# A minibinder against the Roseovarius CsgBAC operon regulator

The target was the CsgBAC operon transcriptional regulatory protein from Roseovarius, and the sequence used may represent a single domain of it.

Target sequence: MLPDPEPSEANDIANACQSKPSKLKAHNAAVIAKLTAREFQIMDFIAKGERNKTIARLLGLSEHTIKLHVHNIFGKIGVDNRTSAARWYLSKNAQLEIE

The starting design was a helical minibinder of 94 residues: MSILEFYKIVLEIIKEIAKKVKNKSKKEKKEGMSKLRIIYVSMYREMIKELSGEEREMLEEMASSLANFMLNAEDYDEAFAFLIDLFEEAIEEQ

Computed backbone of the complex, before any changes:
Amino acid sequence: MLPDPEPSEANDIANACQSKPSKLKAHNAAVIAKLTAREFQIMDFIAKGERNKTIARLLGLSEHTIKLHVHNIFGKIGVDNRTSAARWYLSKNAQLEIE
Amino acid sequence: MSILEFYKIVLEIIKEIAKKVKNKSKKEKKEGMSKLRIIYVSMYREMIKELSGEEREMLEEMASSLANFMLNAEDYDEAFAFLIDLFEEAIEEQ
Repeated sequence: MLPDPEPSEANDIANACQSKPSKLKAHNAAVIAKLTAREFQIMDFIAKGERNKTIARLLGLSEHTIKLHVHNIFGKIGVDNRTSAARWYLSKNAQLEIE
Repeated sequence: MSILEFYKIVLEIIKEIAKKVKNKSKKEKKEGMSKLRIIYVSMYREMIKELSGEEREMLEEMASSLANFMLNAEDYDEAFAFLIDLFEEAIEEQ
């Protein structure tokens, strides 16, 4: 005659808490969509600590062209120095590399 | 004309425009940057006709990245200063 309780919460929603969108995460996703394939390639080198001269040599470009790319990247991701850019890039990779 | 001479002419044009708009409104500075972009594209089109191979590809990539820079500039005093430094470095690299 009494209804039984309905506890059903064994389903793990831990990813839901970690996956809650934030204003900063939504902004970063929009920024990532603006980067070109070349700009991602250059960001990978920046995160590894490579200097503009080395990046230019590896890509077959002039150093001033790399400087221009770097400036455009910084404007797109909203940073003003190389250390902040590297941190931004690595934090995205750390979030993607769950586990 | 050589790429070195091209860079020197562009640098002088950047300096002339930057000087003209230095004490002007943001709108006038934006118009100066737009004028610079139009002049650069015209000169670039003539320059690229004389290039081939790797040298042409390198200039094409710089020009594309430069157009992106000019179209998205927001702080025009800083943008003009950056362009002056950029082209001075490009001249020194030759």

The site centred on the target helix that carries His64, Thr65, Lys67, Leu68, His69, His71 and Asn72. It also took in the preceding loop, Gly60 to Ser62, and Arg38 from another helix. The starting binder met this surface mainly with its helices 3 and 4, while Tyr7 reached in from helix 1.

All structures here were computed, and every effect on binding was judged from how favorable a predicted interface looked, with nothing measured. Each trial was built on and compared with the best design up to that point, called the working design.

## The two ends of binder helix 4

Trial 1 changed alanine 79 to glutamate, and predicted binding was improved. The alanine, early in binder helix 4, had made no consistent contact with the target, whereas the glutamate formed a hydrogen bond to target His71. A longer side chain ending in a hydrogen bond acceptor probably reached a partner that a methyl group could not use. Glu79 was carried forward in the working design.

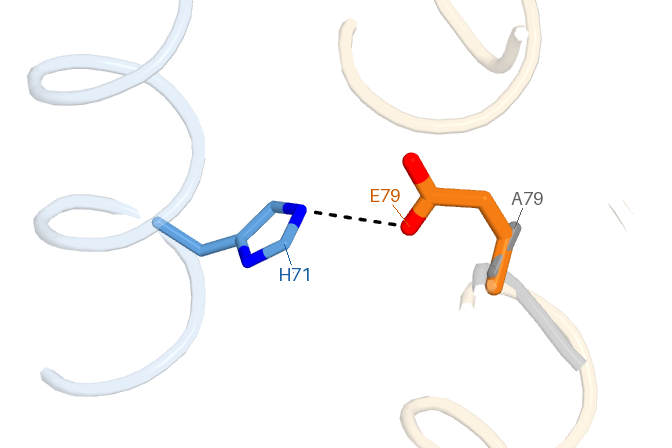
Binder alanine 79 to glutamate beside target His71, with the old side chain in gray, the new one in orange and the target in blue. These views use one predicted model apiece and draw its polar contacts as dashes; the discussion ignores those that don't recur across predictions.

In trial 2, changing glutamate 93 to arginine at the far end of helix 4 greatly reduced predicted binding. Binder Glu93 had rested against target Glu63 and His64, hydrogen bonding to the backbone of both and to the histidine side chain. It also lay close to the negative charge of Glu63, so a positive residue might have seemed a better match, yet the arginine variant could not be placed reliably on the target. Backbone amides at the start of a helix commonly welcome a carboxylate, and those bonds may have outweighed the repulsion. Glu93 stayed.

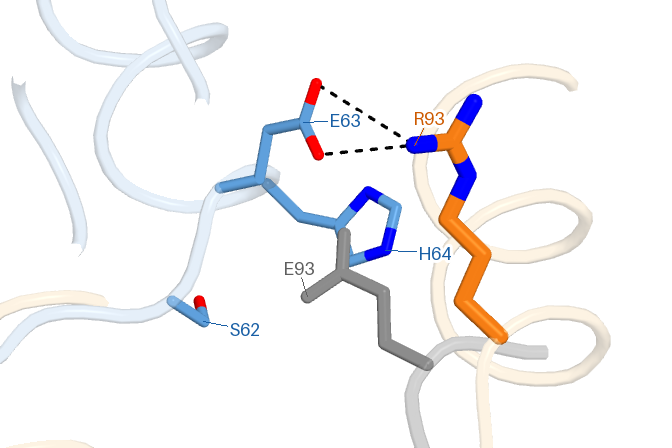
Binder glutamate 93 to arginine, shown with target Ser62, Glu63 and His64.

## The charged rim

Trial 3 combined glutamate 61 to arginine and asparagine 68 to glutamine, both in helix 3, with glutamate 89 to methionine in helix 4. Predicted binding was sharply reduced. In the working design, binder Glu61 formed a salt bridge with target Arg38, hydrogen bonded to target His69 and leaned on target Leu61. Binder Asn68 lay against target Asn72, and binder Glu89 paired with target Lys67.

The variant gave no trustworthy arrangement from which to read new contacts. Removing the acidic partners of Arg38 and Lys67, while bringing a positive charge toward Arg38, was a plausible cause, but the effects of the three changes could not be separated. None was kept.

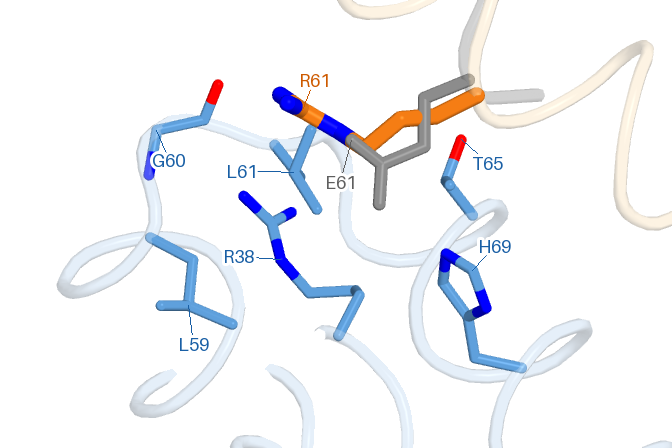
Binder glutamate 61 to arginine, laid onto the earlier design's pose near target Arg38, Leu61, Thr65 and His69.

Trial 4 changed glutamate 93 to aspartate, which reduced predicted binding. The aspartate remained near the like charge of target Glu63 but lost the packing and hydrogen bonds that glutamate had made with target Glu63 and His64. Being shorter by a methylene group, it apparently paid the electrostatic cost without reaching the compensating partners. Taken with trial 2, this suggested that the position needed length as well as an acceptor group, and Glu93 was retained.

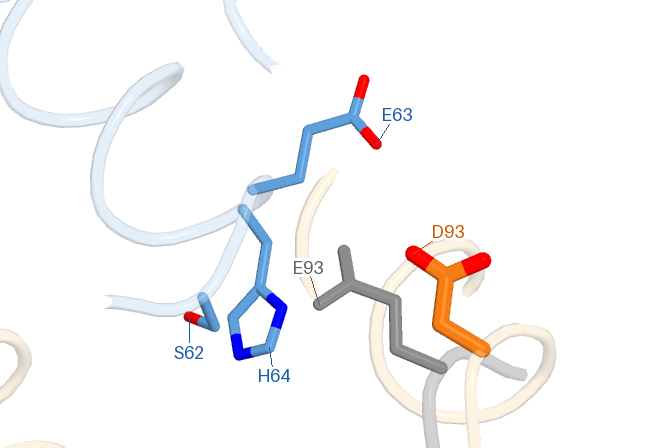
Binder glutamate 93 to aspartate, next to target Ser62, Glu63 and His64.

## The central patch and its surroundings

With phenylalanine 82 changed to asparagine in trial 5, predicted binding was greatly reduced. The phenylalanine projected from binder helix 4 onto target Lys67, Leu68 and His71, where a lysine stem, a leucine and a histidine ring offered a natural seat for an aromatic group. Asparagine is smaller and polar and probably could not cover that surface, although the variant's placement was too uncertain to show this. The change was dropped.

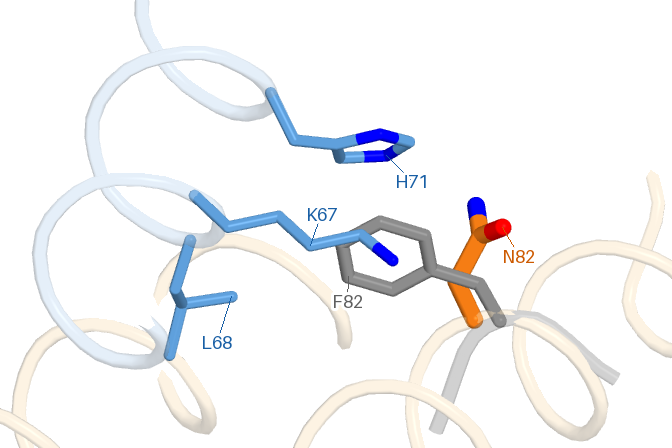
Binder phenylalanine 82 to asparagine, superimposed on the earlier design's pose with target Lys67, Leu68 and His71.

Trial 6 made three changes: glutamate 54 to aspartate, phenylalanine 82 to asparagine and glutamate 89 to glycine. Predicted binding was again much reduced, and no dependable model of the complex emerged. Binder Glu54, in helix 3, had only grazed target Gly60. Glycine at position 89 removed the side chain that paired with target Lys67, and it also tends to loosen helices. Since Asn82 alone had already caused a large loss, the trial said little about the other two changes. All were discarded.

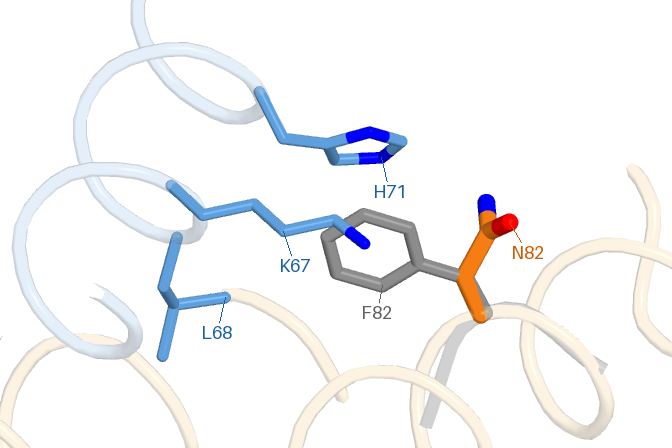
The phenylalanine 82 to asparagine change of trial 6, laid onto the earlier design's pose beside target Lys67, Leu68 and His71.

Trial 7, methionine 58 to glutamine in helix 3, left predicted binding essentially unchanged. The methionine had lain against Leu61 and Ser62 of the target loop. Glutamine kept the contact with Leu61, gave up the one with Ser62 and added a hydrogen bond to the backbone of target Gly60. Gain and loss seemed to cancel, suggesting that this position could accept a polar residue. The working design kept Met58.

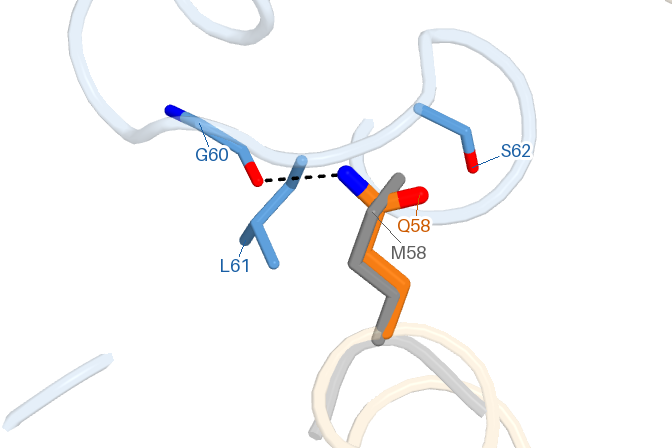
Binder methionine 58 to glutamine against target Gly60, Leu61 and Ser62.

In trial 8, phenylalanine 69 in helix 3 was changed to tyrosine, and predicted binding was reduced by a wide margin. Both rings sat against target Leu68 and His71, so the contacts did not explain the result. One possibility was that the added hydroxyl lay in a sheltered spot without a hydrogen bond partner. Phe69 remained in place.

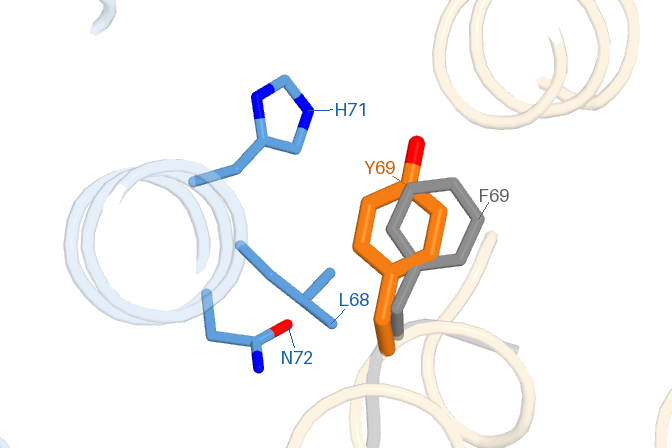
Binder phenylalanine 69 to tyrosine, with target Leu68, His71 and Asn72.

Trial 9 brought together methionine 62 to phenylalanine, leucine 86 to phenylalanine and glutamate 93 to glycine. The combination strongly reduced predicted binding. Binder Met62, in helix 3, had touched target His64, Thr65 and Leu68, while binder Leu86, in helix 4, had fitted against target His64, Lys67 and Leu68.

How the variant would sit on the target was unclear. The rigid new rings may have crowded a space suited to aliphatic side chains, and glycine could not supply the side-chain hydrogen bonds of Glu93. No single change could be blamed, and the set was rejected.

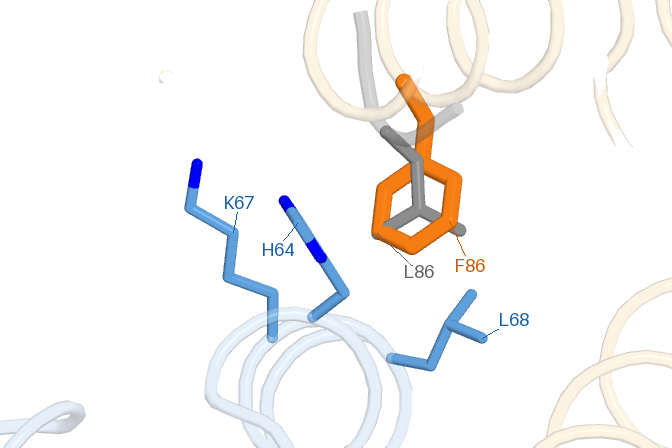
Binder leucine 86 to phenylalanine among target His64, Lys67 and Leu68.

Changing phenylalanine 69 to asparagine in trial 10 greatly reduced predicted binding. The ring that had covered target Leu68 and His71 was gone, and the binder had no well-defined position on the target. Tyrosine and asparagine differ widely in size, but both are more polar than phenylalanine, so the two trials pointed to a preference for a fully nonpolar side chain here. Phe69 was kept.

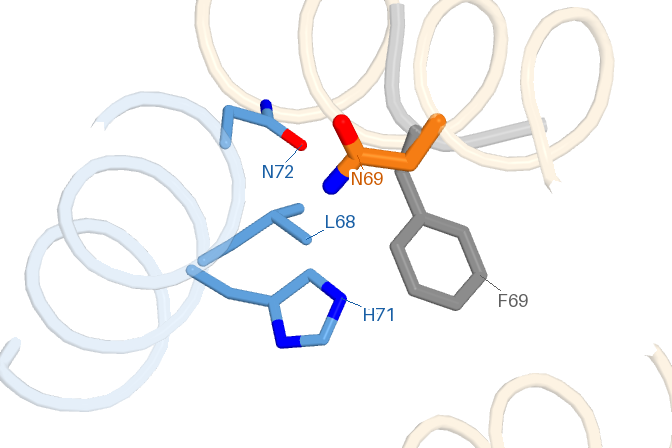
Binder phenylalanine 69 to asparagine, overlaid on the earlier design's pose by target Leu68, His71 and Asn72.

Trial 11 changed asparagine 68 to serine, phenylalanine 82 to glutamine and alanine 90 to leucine, and predicted binding was heavily reduced. Binder Asn68 had touched target Asn72, and the small Ala90 in helix 4 had sat against target His64. The new contacts could not be modelled with confidence. Losing the ring at position 82 was consistent with trial 5, but a bulkier residue beside His64 or a shorter one beside Asn72 could also have contributed. The working design stayed as it was.

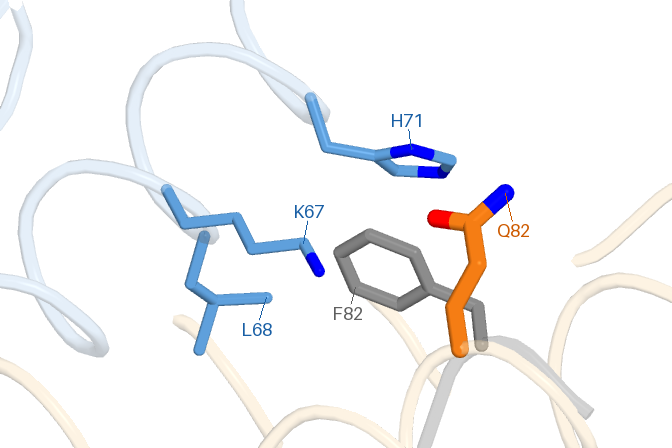
Binder phenylalanine 82 to glutamine, placed on the earlier design's pose with target Lys67, Leu68 and His71.

Trial 12 tested phenylalanine 82 to histidine alone. Predicted binding was greatly reduced, with no convincing placement of the binder. Histidine retains a flat ring, but one that is smaller and much more polar. The patch formed by target Lys67, Leu68 and His71 therefore appeared to need hydrophobic bulk, which a ring shape alone did not supply. Phe82 was retained.

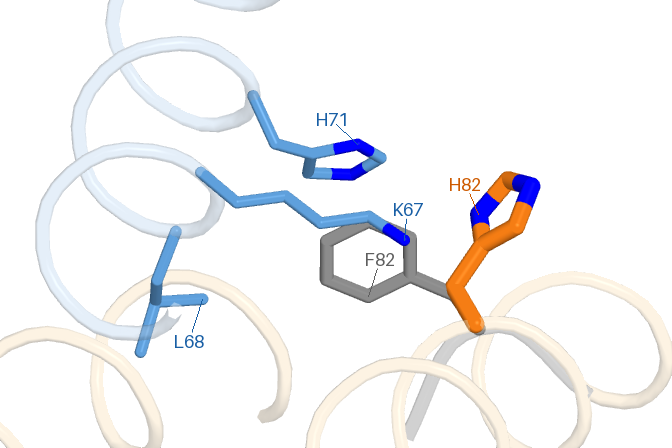
Binder phenylalanine 82 to histidine, facing target Lys67, Leu68 and His71.

## Target His64 and the adjoining loop

Trial 13 changed tyrosine 7 to valine in helix 1, and predicted binding was reduced. The tyrosine had both pressed against target His64 and hydrogen bonded to it, whereas the short valine made no lasting contact with the target.

The binder also shifted. Its Glu54 gained contact with target Leu61 and hydrogen bonds to target Ser62, but its Met58 left those same residues and its Glu61 lost the salt bridge to target Arg38. Tyr7 thus seemed to help set the orientation of the whole binder, and it was kept.

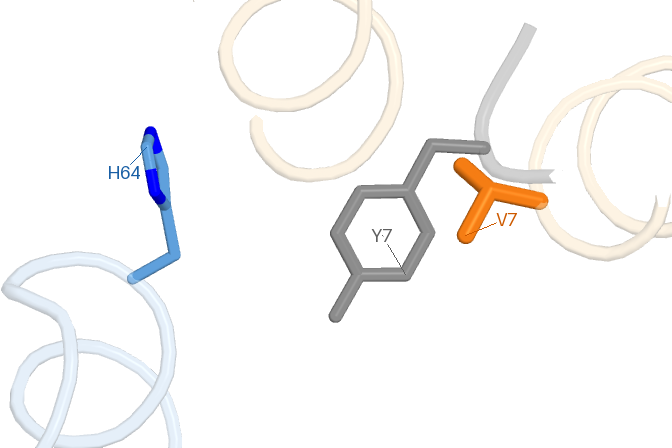
Binder tyrosine 7 to valine beside target His64.

Trial 14 made three changes along helix 3: methionine 58 to aspartate, methionine 62 to glutamate and serine 65 to alanine. Together they improved predicted binding. Binder Asp58 preserved the packing against target Leu61 and Ser62 and added hydrogen bonds to the backbone and side chain of Ser62 and to target Thr65. Binder Glu62 exchanged the methionine's contacts with target His64, Thr65 and Leu68 for a hydrogen bond to His64. Binder Ala65 lost the serine's side-chain bond to target Asn72, but kept the backbone bond and still touched target Leu68.

The junction of the target's loop and helix presents backbone amides and hydroxyl groups, which probably suited carboxylates better than methionines. No change was tested alone, so the credit belonged to the set, and all three entered the working design.

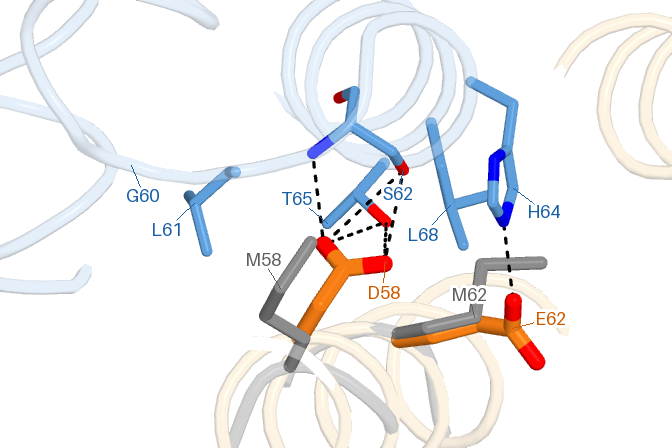
Binder methionine 58 to aspartate and methionine 62 to glutamate, with target Gly60, Leu61, Ser62, His64, Thr65 and Leu68.

## The periphery

After aspartate 85 was changed to glutamate in trial 15, predicted binding was about the same. The aspartate in helix 4 had only brushed target Lys67, and the longer glutamate formed a salt bridge with it. That lysine already had a partner in binder Glu89, which may be why another ion pair added little. The change was not adopted.

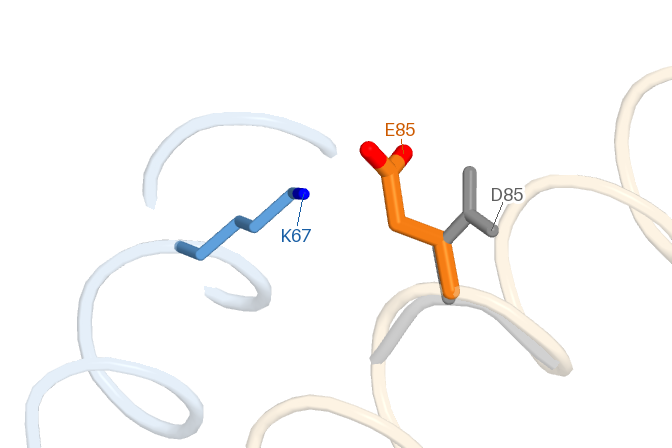
Binder aspartate 85 to glutamate near target Lys67.

Trial 16 changed aspartate 75 to asparagine in a binder loop and left predicted binding effectively unchanged. Neither residue made a persistent contact with the target, so removing the charge presumably mattered little to the interface. Asp75 stayed.

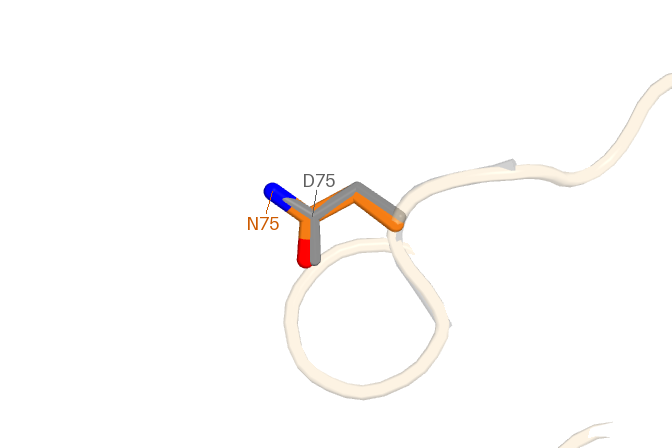
Binder aspartate 75 to asparagine, with no target residue near enough to be drawn.

## The interface as a whole

The best design overall came from trial 14 and carried Asp58, Glu62 and Ala65 together with Glu79 from trial 1. Its predicted binding was greatly improved over the start, and its interface was modelled with confidence.

Final sequence: MSILEFYKIVLEIIKEIAKKVKNKSKKEKKEGMSKLRIIYVSMYREMIKELSGEEREDLEEEASALANFMLNAEDYDEEFAFLIDLFEEAIEEQ

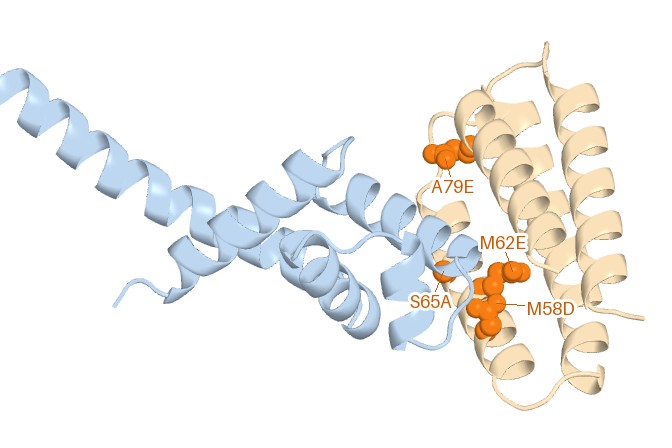
The whole final complex, with the target in pale blue, the binder in pale orange and the side chains that differ from the start as orange spheres.

The predictions favored a nonpolar centre over target Leu68, built from binder Ala65, Leu66, Phe69, Phe82 and Leu86. The evidence was strongest for the phenylalanines, where every replacement tried was more polar and brought a large predicted loss. At target His64, they favored binder Tyr7 and Glu93, side chains long enough both to pack and to hydrogen bond, with Glu62 and the small Ala90 alongside.

Around that centre, the predictions favored acidic binder residues with a definite target partner: Asp58 with Ser62 and Thr65, Glu61 with Arg38 and His69, Glu79 with His71, and Glu89 with Lys67. Of these, only Glu79 was isolated by a single change. An extra salt bridge to target Lys67 offered no clear gain. The things to avoid were polar groups at binder positions 69 and 82, shorter side chains at 7 and 93, a positive charge at 93 and, less certainly, added bulk at 62, 86 or 90 or removal of the acids at 61 and 89.